How does a binder grip a surface made largely of loops, where charged side chains and exposed backbone lie beside small hydrophobic patches? Polar groups that give up water need new partners, and nonpolar groups need a close fit. Our target is a CHAP domain-containing protein from Pseudomonadota, and our binder is a nanobody.

Target sequence: MVNVDEFADELRANAGKISQRQCATYVRKALAAGGANTDAHPAEAKNYGSLLARNGYSIVPIDEPERFIPKKGDIVVFQPAKGGNKAGHIQGYDGKNWVSDFVQTGFWPGPVYRRERPSYVVYRP

Starting nanobody: QVQLQESGGGSVQAGGSLRLSCVASGSIFRESDMDWYRQAPGKQRELVAGINRFGAADYGDFVKGRFTISRDNAKNTVYLQMDSLKPEDTAVYYCAAVLIRGGSIVGKYWGHGTQVTVSS

Computed backbone of the complex, before any changes:
Amino acid sequence: MVNVDEFADELRANAGKISQRQCATYVRKALAAGGANTDAHPAEAKNYGSLLARNGYSIVPIDEPERFIPKKGDIVVFQPAKGGNKAGHIQGYDGKNWVSDFVQTGFWPGPVYRRERPSYVVYRP
Amino acid sequence: QVQLQESGGGSVQAGGSLRLSCVASGSIFRESDMDWYRQAPGKQRELVAGINRFGAADYGDFVKGRFTISRDNAKNTVYLQMDSLKPEDTAVYYCAAVLIRGGSIVGKYWGHGTQVTVSS
């Protein structure tokens, strides 16, 4: 069972000022700090659903990100956006902001994702 | 009323550098994500770079490390440093300010553009 407070604290503490294309590494470190078993992790963010499922995360169905009210510890896994990182994206909610390897303004990590709106899955511990 | 004014455009030979600036009037700058777009004749406007209100930057794939976006909240200014310029970078460059609340865009404002011309 993942400790959402430890996850969120680690995630926020490590977030940088510039996207480093390392979202999976940062979220994985936060997962480990929360007590998740990350030993057999995928290389790419887009494939993290199985790791999350093994650690007791459930899928949260949502219709529109604009209406979704996240809880601390929620994680979103995105498939790649056209013109973006081929590895996809992963982010966690720290209780205030969506965070990956940087602090995000909103649900979409940036203007490319906001325009393209690639498929995603929301996970909750 | 929000106004954005770009400057720093001009003509340069291939391999050269230019630094674009965009000054925002009013108090919304610190609350805004700031973007640079470009549009060449006959082409669609495309994202060059963005920097969110927390200072996190991202770039279009074609930039490949040649451009750097930054912001100075004290001067209400966003910058685009463009190095190793190529003729295909020739375009009108536009500054945009995007207000986001609750995950939704609640305002989007455009500058008038500044011409960048790169000669071979």
């Amino acid at each position: 069972m993942v400790n959402v407070d430890e996850f969120a604290d680690e995630l926020r503490a490590n977030a940088g000022k510039i996207s480093q294309r390392q979202c999976a590494t940062y979220v994985r470190k936060a997962l480990a700090a929360g007590g998740a078993n990350t030993d057999a992790h995928p290389a790419e963010a887009k494939n993290y659903g199985s790791l999350l499922a093994r650690n007791g995360y459930s899928i949260v169905p949502i219709d529109e990100p604009e209406r979704f009210i996240p809880k601390k510890g929620d994680i979103v896994v995105f498939q790649p956006a056209k013109g973006g990182n081929k590895a996809g994206h992963i982010q966690g909610y720290d209780g205030k902001n969506w965070v990956s390897d940087f602090v995000q303004t909103g649900f979409w990590p940036g203007p490319v994702y906001r325009r393209e709106r690639p498929s995603y899955v929301v996970y909750r511990p | 009323q929000v106004q954005l004014q770009e400057s720093g455009g001009g003509s340069v030979q291939a391999g050269g550098s230019l630094r674009l600036s965009c000054v925002a009037s009013g108090s919304i700058f610190r609350e805004s994500d700031m973007d640079w777009y470009r549009q060449a004749p006959g082409k669609q406007r495309e994202l060059v770079a963005g920097i969110n209100r927390f200072g996190a930057a991202d770039y279009g794939d074609f930039v490949k490390g040649r451009f750097t976006i930054s912001r100075d909240n004290a001067k209400n200014t966003v910058y685009l440093q463009m190095d190793s310029l190529k003729p295909e970078d020739t375009a009108v460059y536009y500054c945009a300010a995007v207000l986001i609340r609750g995950g939704s865009i609640v305002g989007k404002y455009w500058g008038h553009g500044t011409q960048v011309t790169v000669s071979s």

None of these nanobodies has been made or assayed; all structures and binding effects are computed. Numbering is sequential along each chain, with no antibody scheme applied. Each mutant is built from and compared with the incumbent, the best design so far.

Problem: What follows from combining D35S in CDR1, N52I in CDR2 and I105L in CDR3?

Solution: The trio is predicted to weaken binding greatly. In the incumbent, Asp35 grazes target Pro111, Asn52 hydrogen-bonds to the backbone of target Val103, and Ile105 rests against target Arg114. The mutant cannot be placed reliably, and we cannot single out one replacement as the cause.

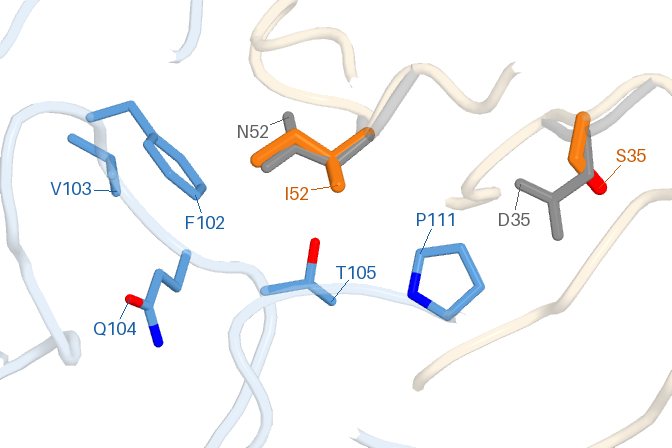
N52I and D35S are overlaid on the incumbent's pose, with old side chains gray, new ones orange, and target Phe102, Val103, Gln104, Thr105 and Pro111 blue. Throughout, dashed lines are the polar contacts of just the one model drawn; a bond that most other predictions lack is treated as absent in the text.

Problem: Does removing one carbon from CDR3, through I100V, matter?

Solution: Yes, it is predicted to weaken binding. Both isoleucine and valine touch target Thr105, so the contacts alone do not explain the loss.

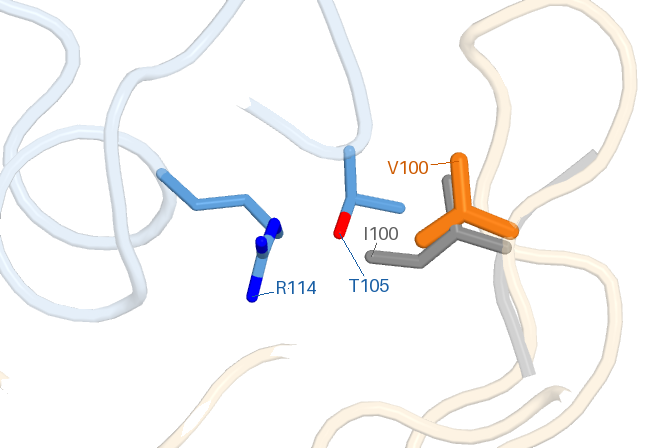
I100V is shown beside target Thr105 and Arg114.

Problem: What about an aromatic ring there, I100Y?

Solution: This replacement is predicted to strengthen binding, and the mutant becomes the incumbent. Tyr100 keeps the contact with target Thr105 and adds a hydrogen bond to target Arg114, which also gains a salt bridge from binder Asp35. Tyrosine probably suits the position because its ring packs while its hydroxyl reaches a polar partner.

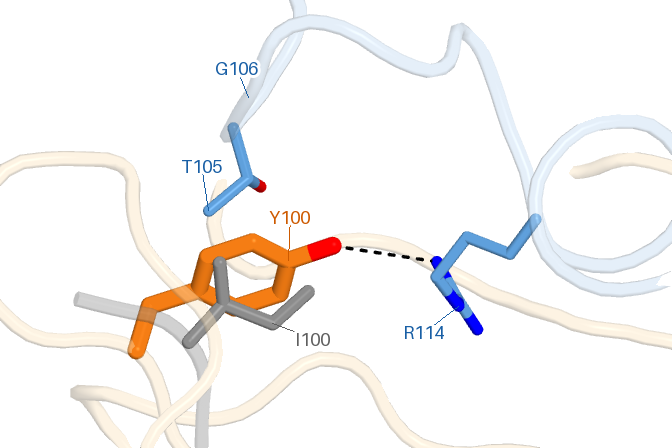
I100Y is shown with target Thr105, Gly106 and Arg114.

Problem: How do A56P and D58W in CDR2 fare together with Y100V?

Solution: They are predicted to weaken binding sharply, leaving no dependable pose. Incumbent Ala56 touches target Phe102 and shares a backbone hydrogen bond with target Lys17, while Asp58 only brushes target Val112. Proline lacks a backbone NH, tryptophan adds bulk, and valine lacks tyrosine's hydroxyl; any of these could contribute.

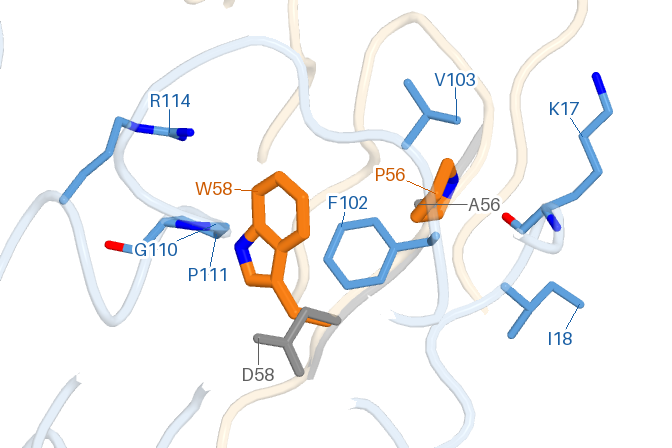
A56P and D58W are overlaid on the incumbent's pose near target Lys17, Phe102, Pro111 and Arg114.

Problem: What does A56G do alone?

Solution: Deleting this methyl group is predicted to weaken binding greatly, and the mutant's placement is uncertain. Glycine could still make the backbone bond to target Lys17, so lost packing against target Phe102 or a floppier CDR2 is the likelier cause.

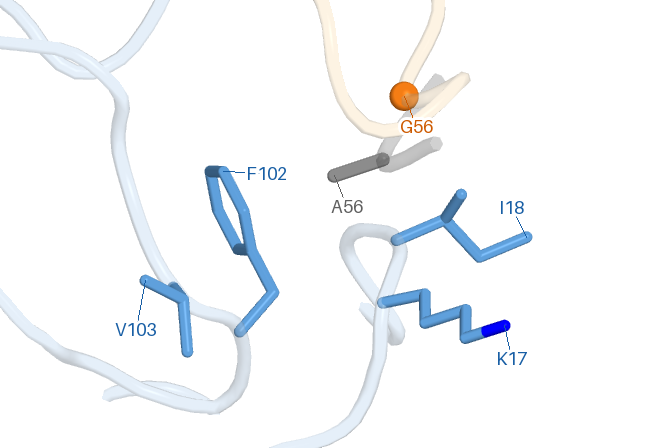
A56G is shown with target Lys17, Ile18, Phe102 and Val103.

Problem: Suppose CDR1 receives a tyrosine, D35Y?

Solution: Binding is predicted to weaken severely. Asp35 lies against target Pro111 and pairs with target Arg114. Tyrosine removes the charge and may crowd the site, though there is no trustworthy complex to inspect.

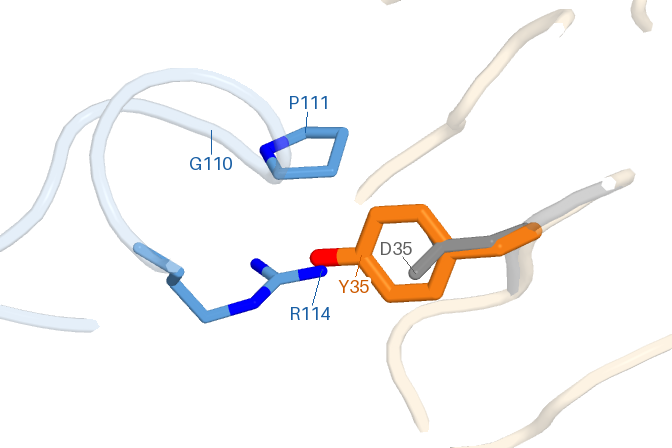
D35Y is overlaid on the incumbent's pose by target Gly110, Pro111 and Arg114.

Problem: How does an amide compare with the phenol in CDR3, through Y100Q?

Solution: Glutamine is predicted to weaken binding. It still touches target Thr105 but loses the hydrogen bond to target Arg114. Polarity alone seems insufficient without the reach and rigidity of the ring.

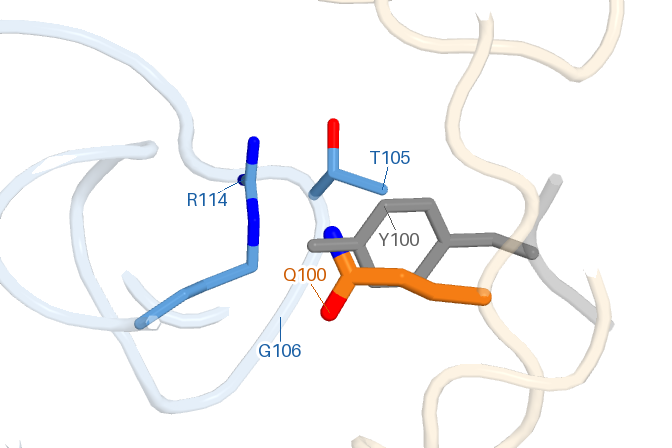
Y100Q appears beside target Thr105, Gly106 and Arg114.

Problem: What is the effect of D33S in CDR1?

Solution: It is predicted to weaken binding markedly, with no convincing pose. Asp33 packs against and hydrogen-bonds to target Thr105, and forms a salt bridge with target Arg114. Serine, shorter and neutral, probably cannot serve both partners.

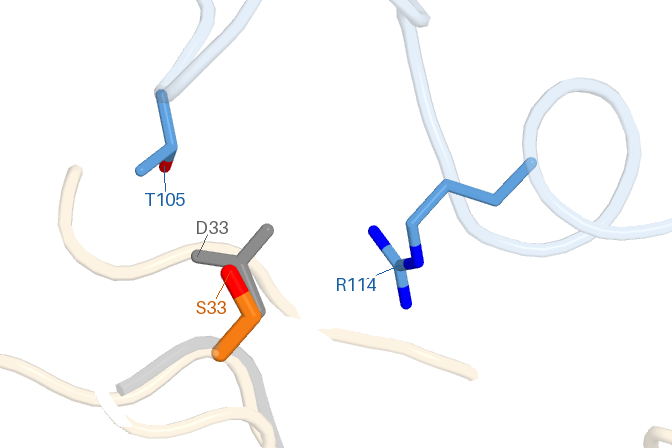
D33S is overlaid on the incumbent's pose with target Thr105 and Arg114.

Problem: And reversing that charge, D33R?

Solution: The reversal is also predicted to weaken binding greatly, and the nanobody finds no clear placement. A long cation replaces the anion that pairs with target Arg114, plausibly turning attraction into repulsion.

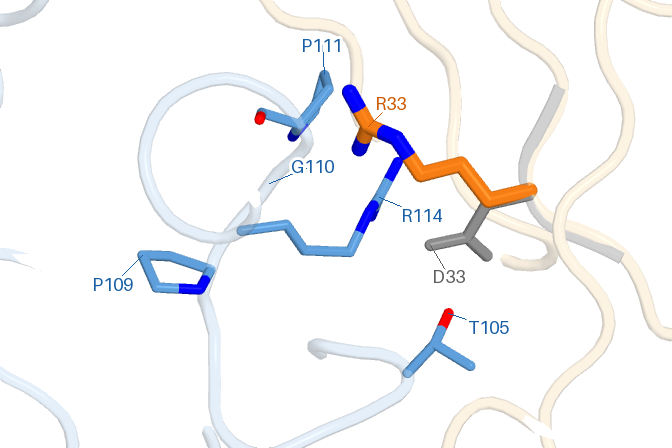
D33R is overlaid on the incumbent's pose among target Thr105, Pro109, Gly110, Pro111 and Arg114.

Problem: What if the side chain keeps its shape, as in D33N?

Solution: Even this is predicted to weaken binding drastically, again without a reliable pose. Asparagine could hydrogen-bond to target Thr105 but cannot form a salt bridge with target Arg114. Together, the three replacements suggest that negative charge is what matters here.

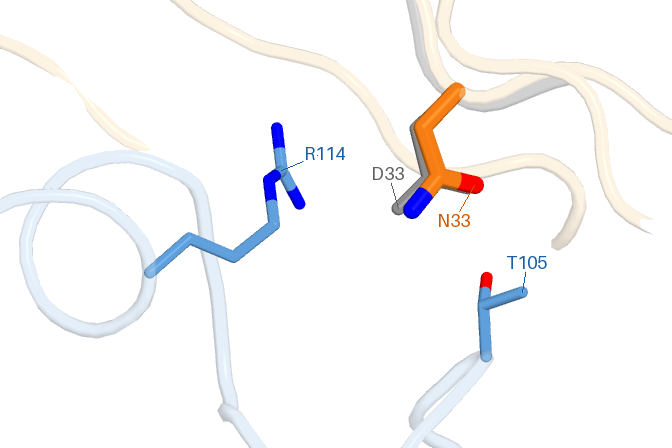
D33N is overlaid on the incumbent's pose beside target Thr105 and Arg114.

Problem: Where does the combination of A56P, D58L and Y100R lead?

Solution: It is predicted to weaken binding greatly, and no credible complex emerges. Proline alters the backbone facing target Lys17, leucine removes a charge near target Val112, and arginine puts a cation where tyrosine bonds to target Arg114. Their effects cannot be separated.

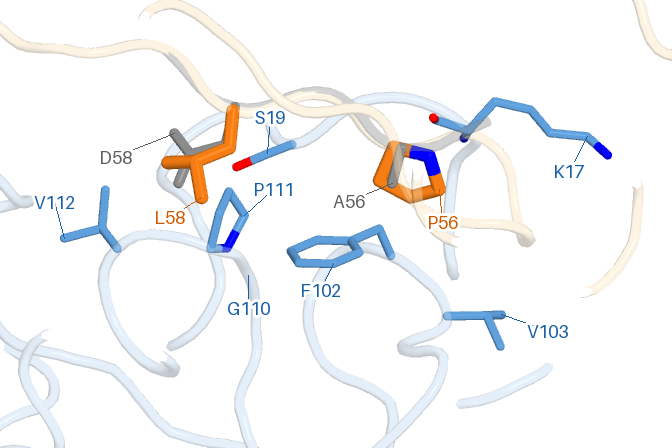
A56P and D58L are overlaid on the incumbent's pose near target Lys17, Ser19, Phe102, Pro111 and Val112.

Problem: What comes of a smaller polar residue in CDR2, N52S?

Solution: Serine is predicted to weaken binding steeply, leaving the pose unresolved. Asn52 hydrogen-bonds to the backbone of target Val103. A backbone partner has little freedom to move closer, so serine may simply fall short.

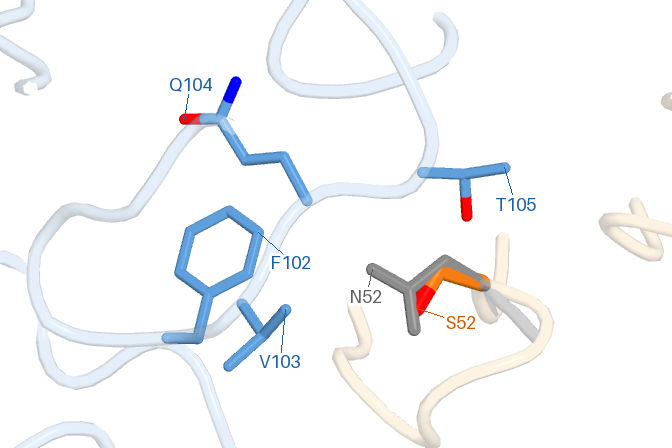
N52S is overlaid on the incumbent's pose along target Phe102, Val103, Gln104 and Thr105.

Problem: How does a branched hydrocarbon do in CDR1, with D35L?

Solution: Binding is predicted to weaken greatly, with no settled pose. Leucine might suit target Pro111, but like tyrosine it forfeits the salt bridge to target Arg114. That shared loss points to the carboxylate.

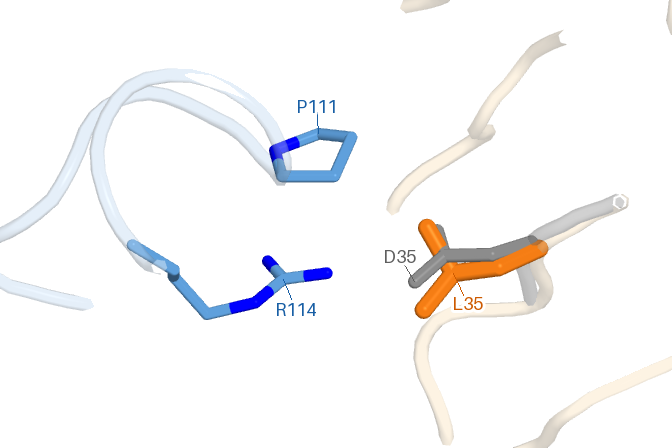
D35L is overlaid on the incumbent's pose next to target Pro111 and Arg114.

Problem: What happens when R53K in CDR2 joins G103A and K108E in CDR3?

Solution: The set is predicted to strengthen binding, and all three pass into the incumbent. Lys53 touches target Thr105 as arginine does, binder Ala103 skims target Thr105 and Gly106 as glycine does, and neither residue at binder position 108 makes a lasting contact.

Elsewhere, binder Asp58 gains contact with target Ser19, while the hydrogen bonds from Ala56 to target Lys17 and from Tyr100 to target Arg114 disappear. These contacts do not readily explain the gain, and no single replacement can claim it.

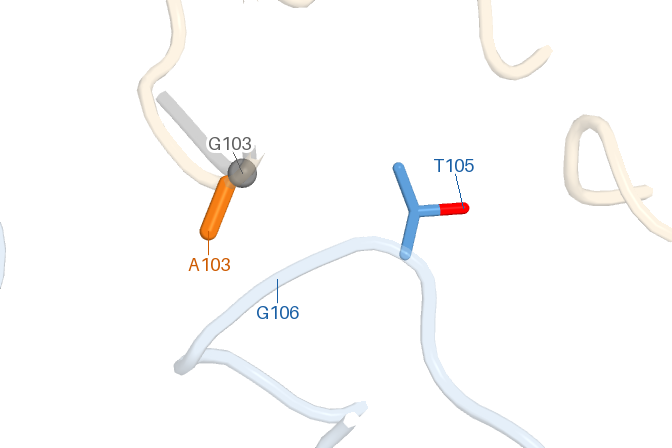
G103A is shown with target Thr105 and Gly106.

Problem: What does exchanging a ring for an amide in CDR2, F54Q, bring?

Solution: The exchange is predicted to weaken binding. Phe54 spreads across target Asn97, Val103, Gln104 and Thr105, whereas Gln54 keeps only Val103. A broad, flat side chain apparently covers this surface better, even though much of it is polar.

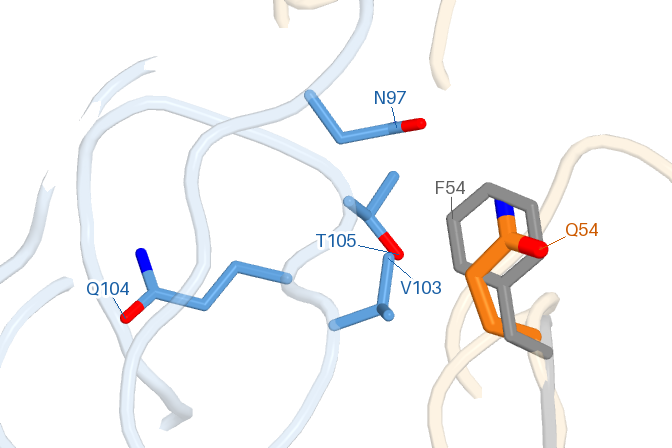
F54Q appears with target Asn97, Val103, Gln104 and Thr105.

Problem: Does lengthening an acid in CDR2, D58E, change anything?

Solution: Yes, it is predicted to strengthen binding, and the replacement is kept. Asp58 touches target Ser19 and forms a salt bridge with target Arg21; Glu58 instead lies against target Pro111. The extra methylene may improve packing, although the contacts do not show why that outweighs a salt bridge.

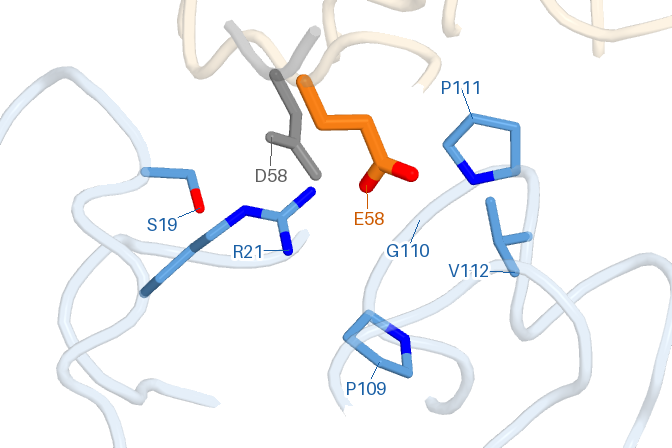
D58E is shown among target Ser19, Arg21, Pro109, Gly110, Pro111 and Val112.

This mutant is the best design overall. It carries R53K, D58E, I100Y, G103A and K108E, and is predicted to bind far more strongly than the starting nanobody. Its interface is modelled with confidence and again includes the hydrogen bond from Tyr100 to target Arg114.

Final nanobody: QVQLQESGGGSVQAGGSLRLSCVASGSIFRESDMDWYRQAPGKQRELVAGINKFGAAEYGDFVKGRFTISRDNAKNTVYLQMDSLKPEDTAVYYCAAVLYRGASIVGEYWGHGTQVTVSS

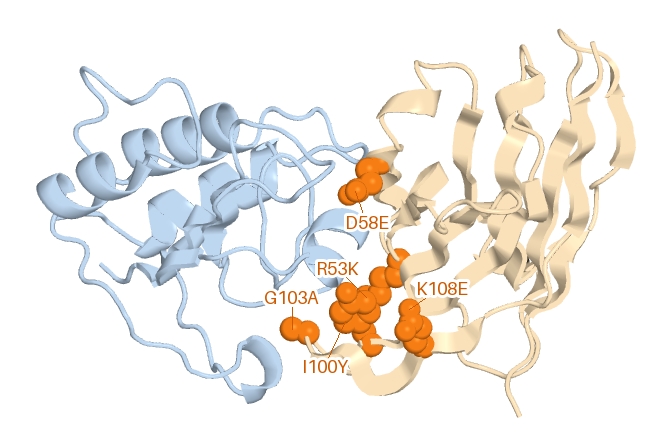
The final complex shows the target in pale blue and the binder in pale orange, with side chains that differ from the start as orange spheres.

What, then, does this target want? The predictions favor a binder organized around target Arg114 and Thr105. Aspartates at binder positions 33 and 35 pair with the arginine, Val98 and Ile105 pack against it, and Tyr100 reaches both target residues. In CDR2 they favor Asn52 for the backbone of target Val103, an aromatic ring at 54 across target Val103 to Thr105, and alanine at 56 against target Phe102. Glutamate at 58 joins framework Leu47 on target Pro111.

The predictions argue against removing either CDR1 charge, shortening Asn52, putting glycine at 56, or trading the rings at 54 and 100 for glutamine. They support the binder's Lys53, Ala103 and Glu108 only as a group.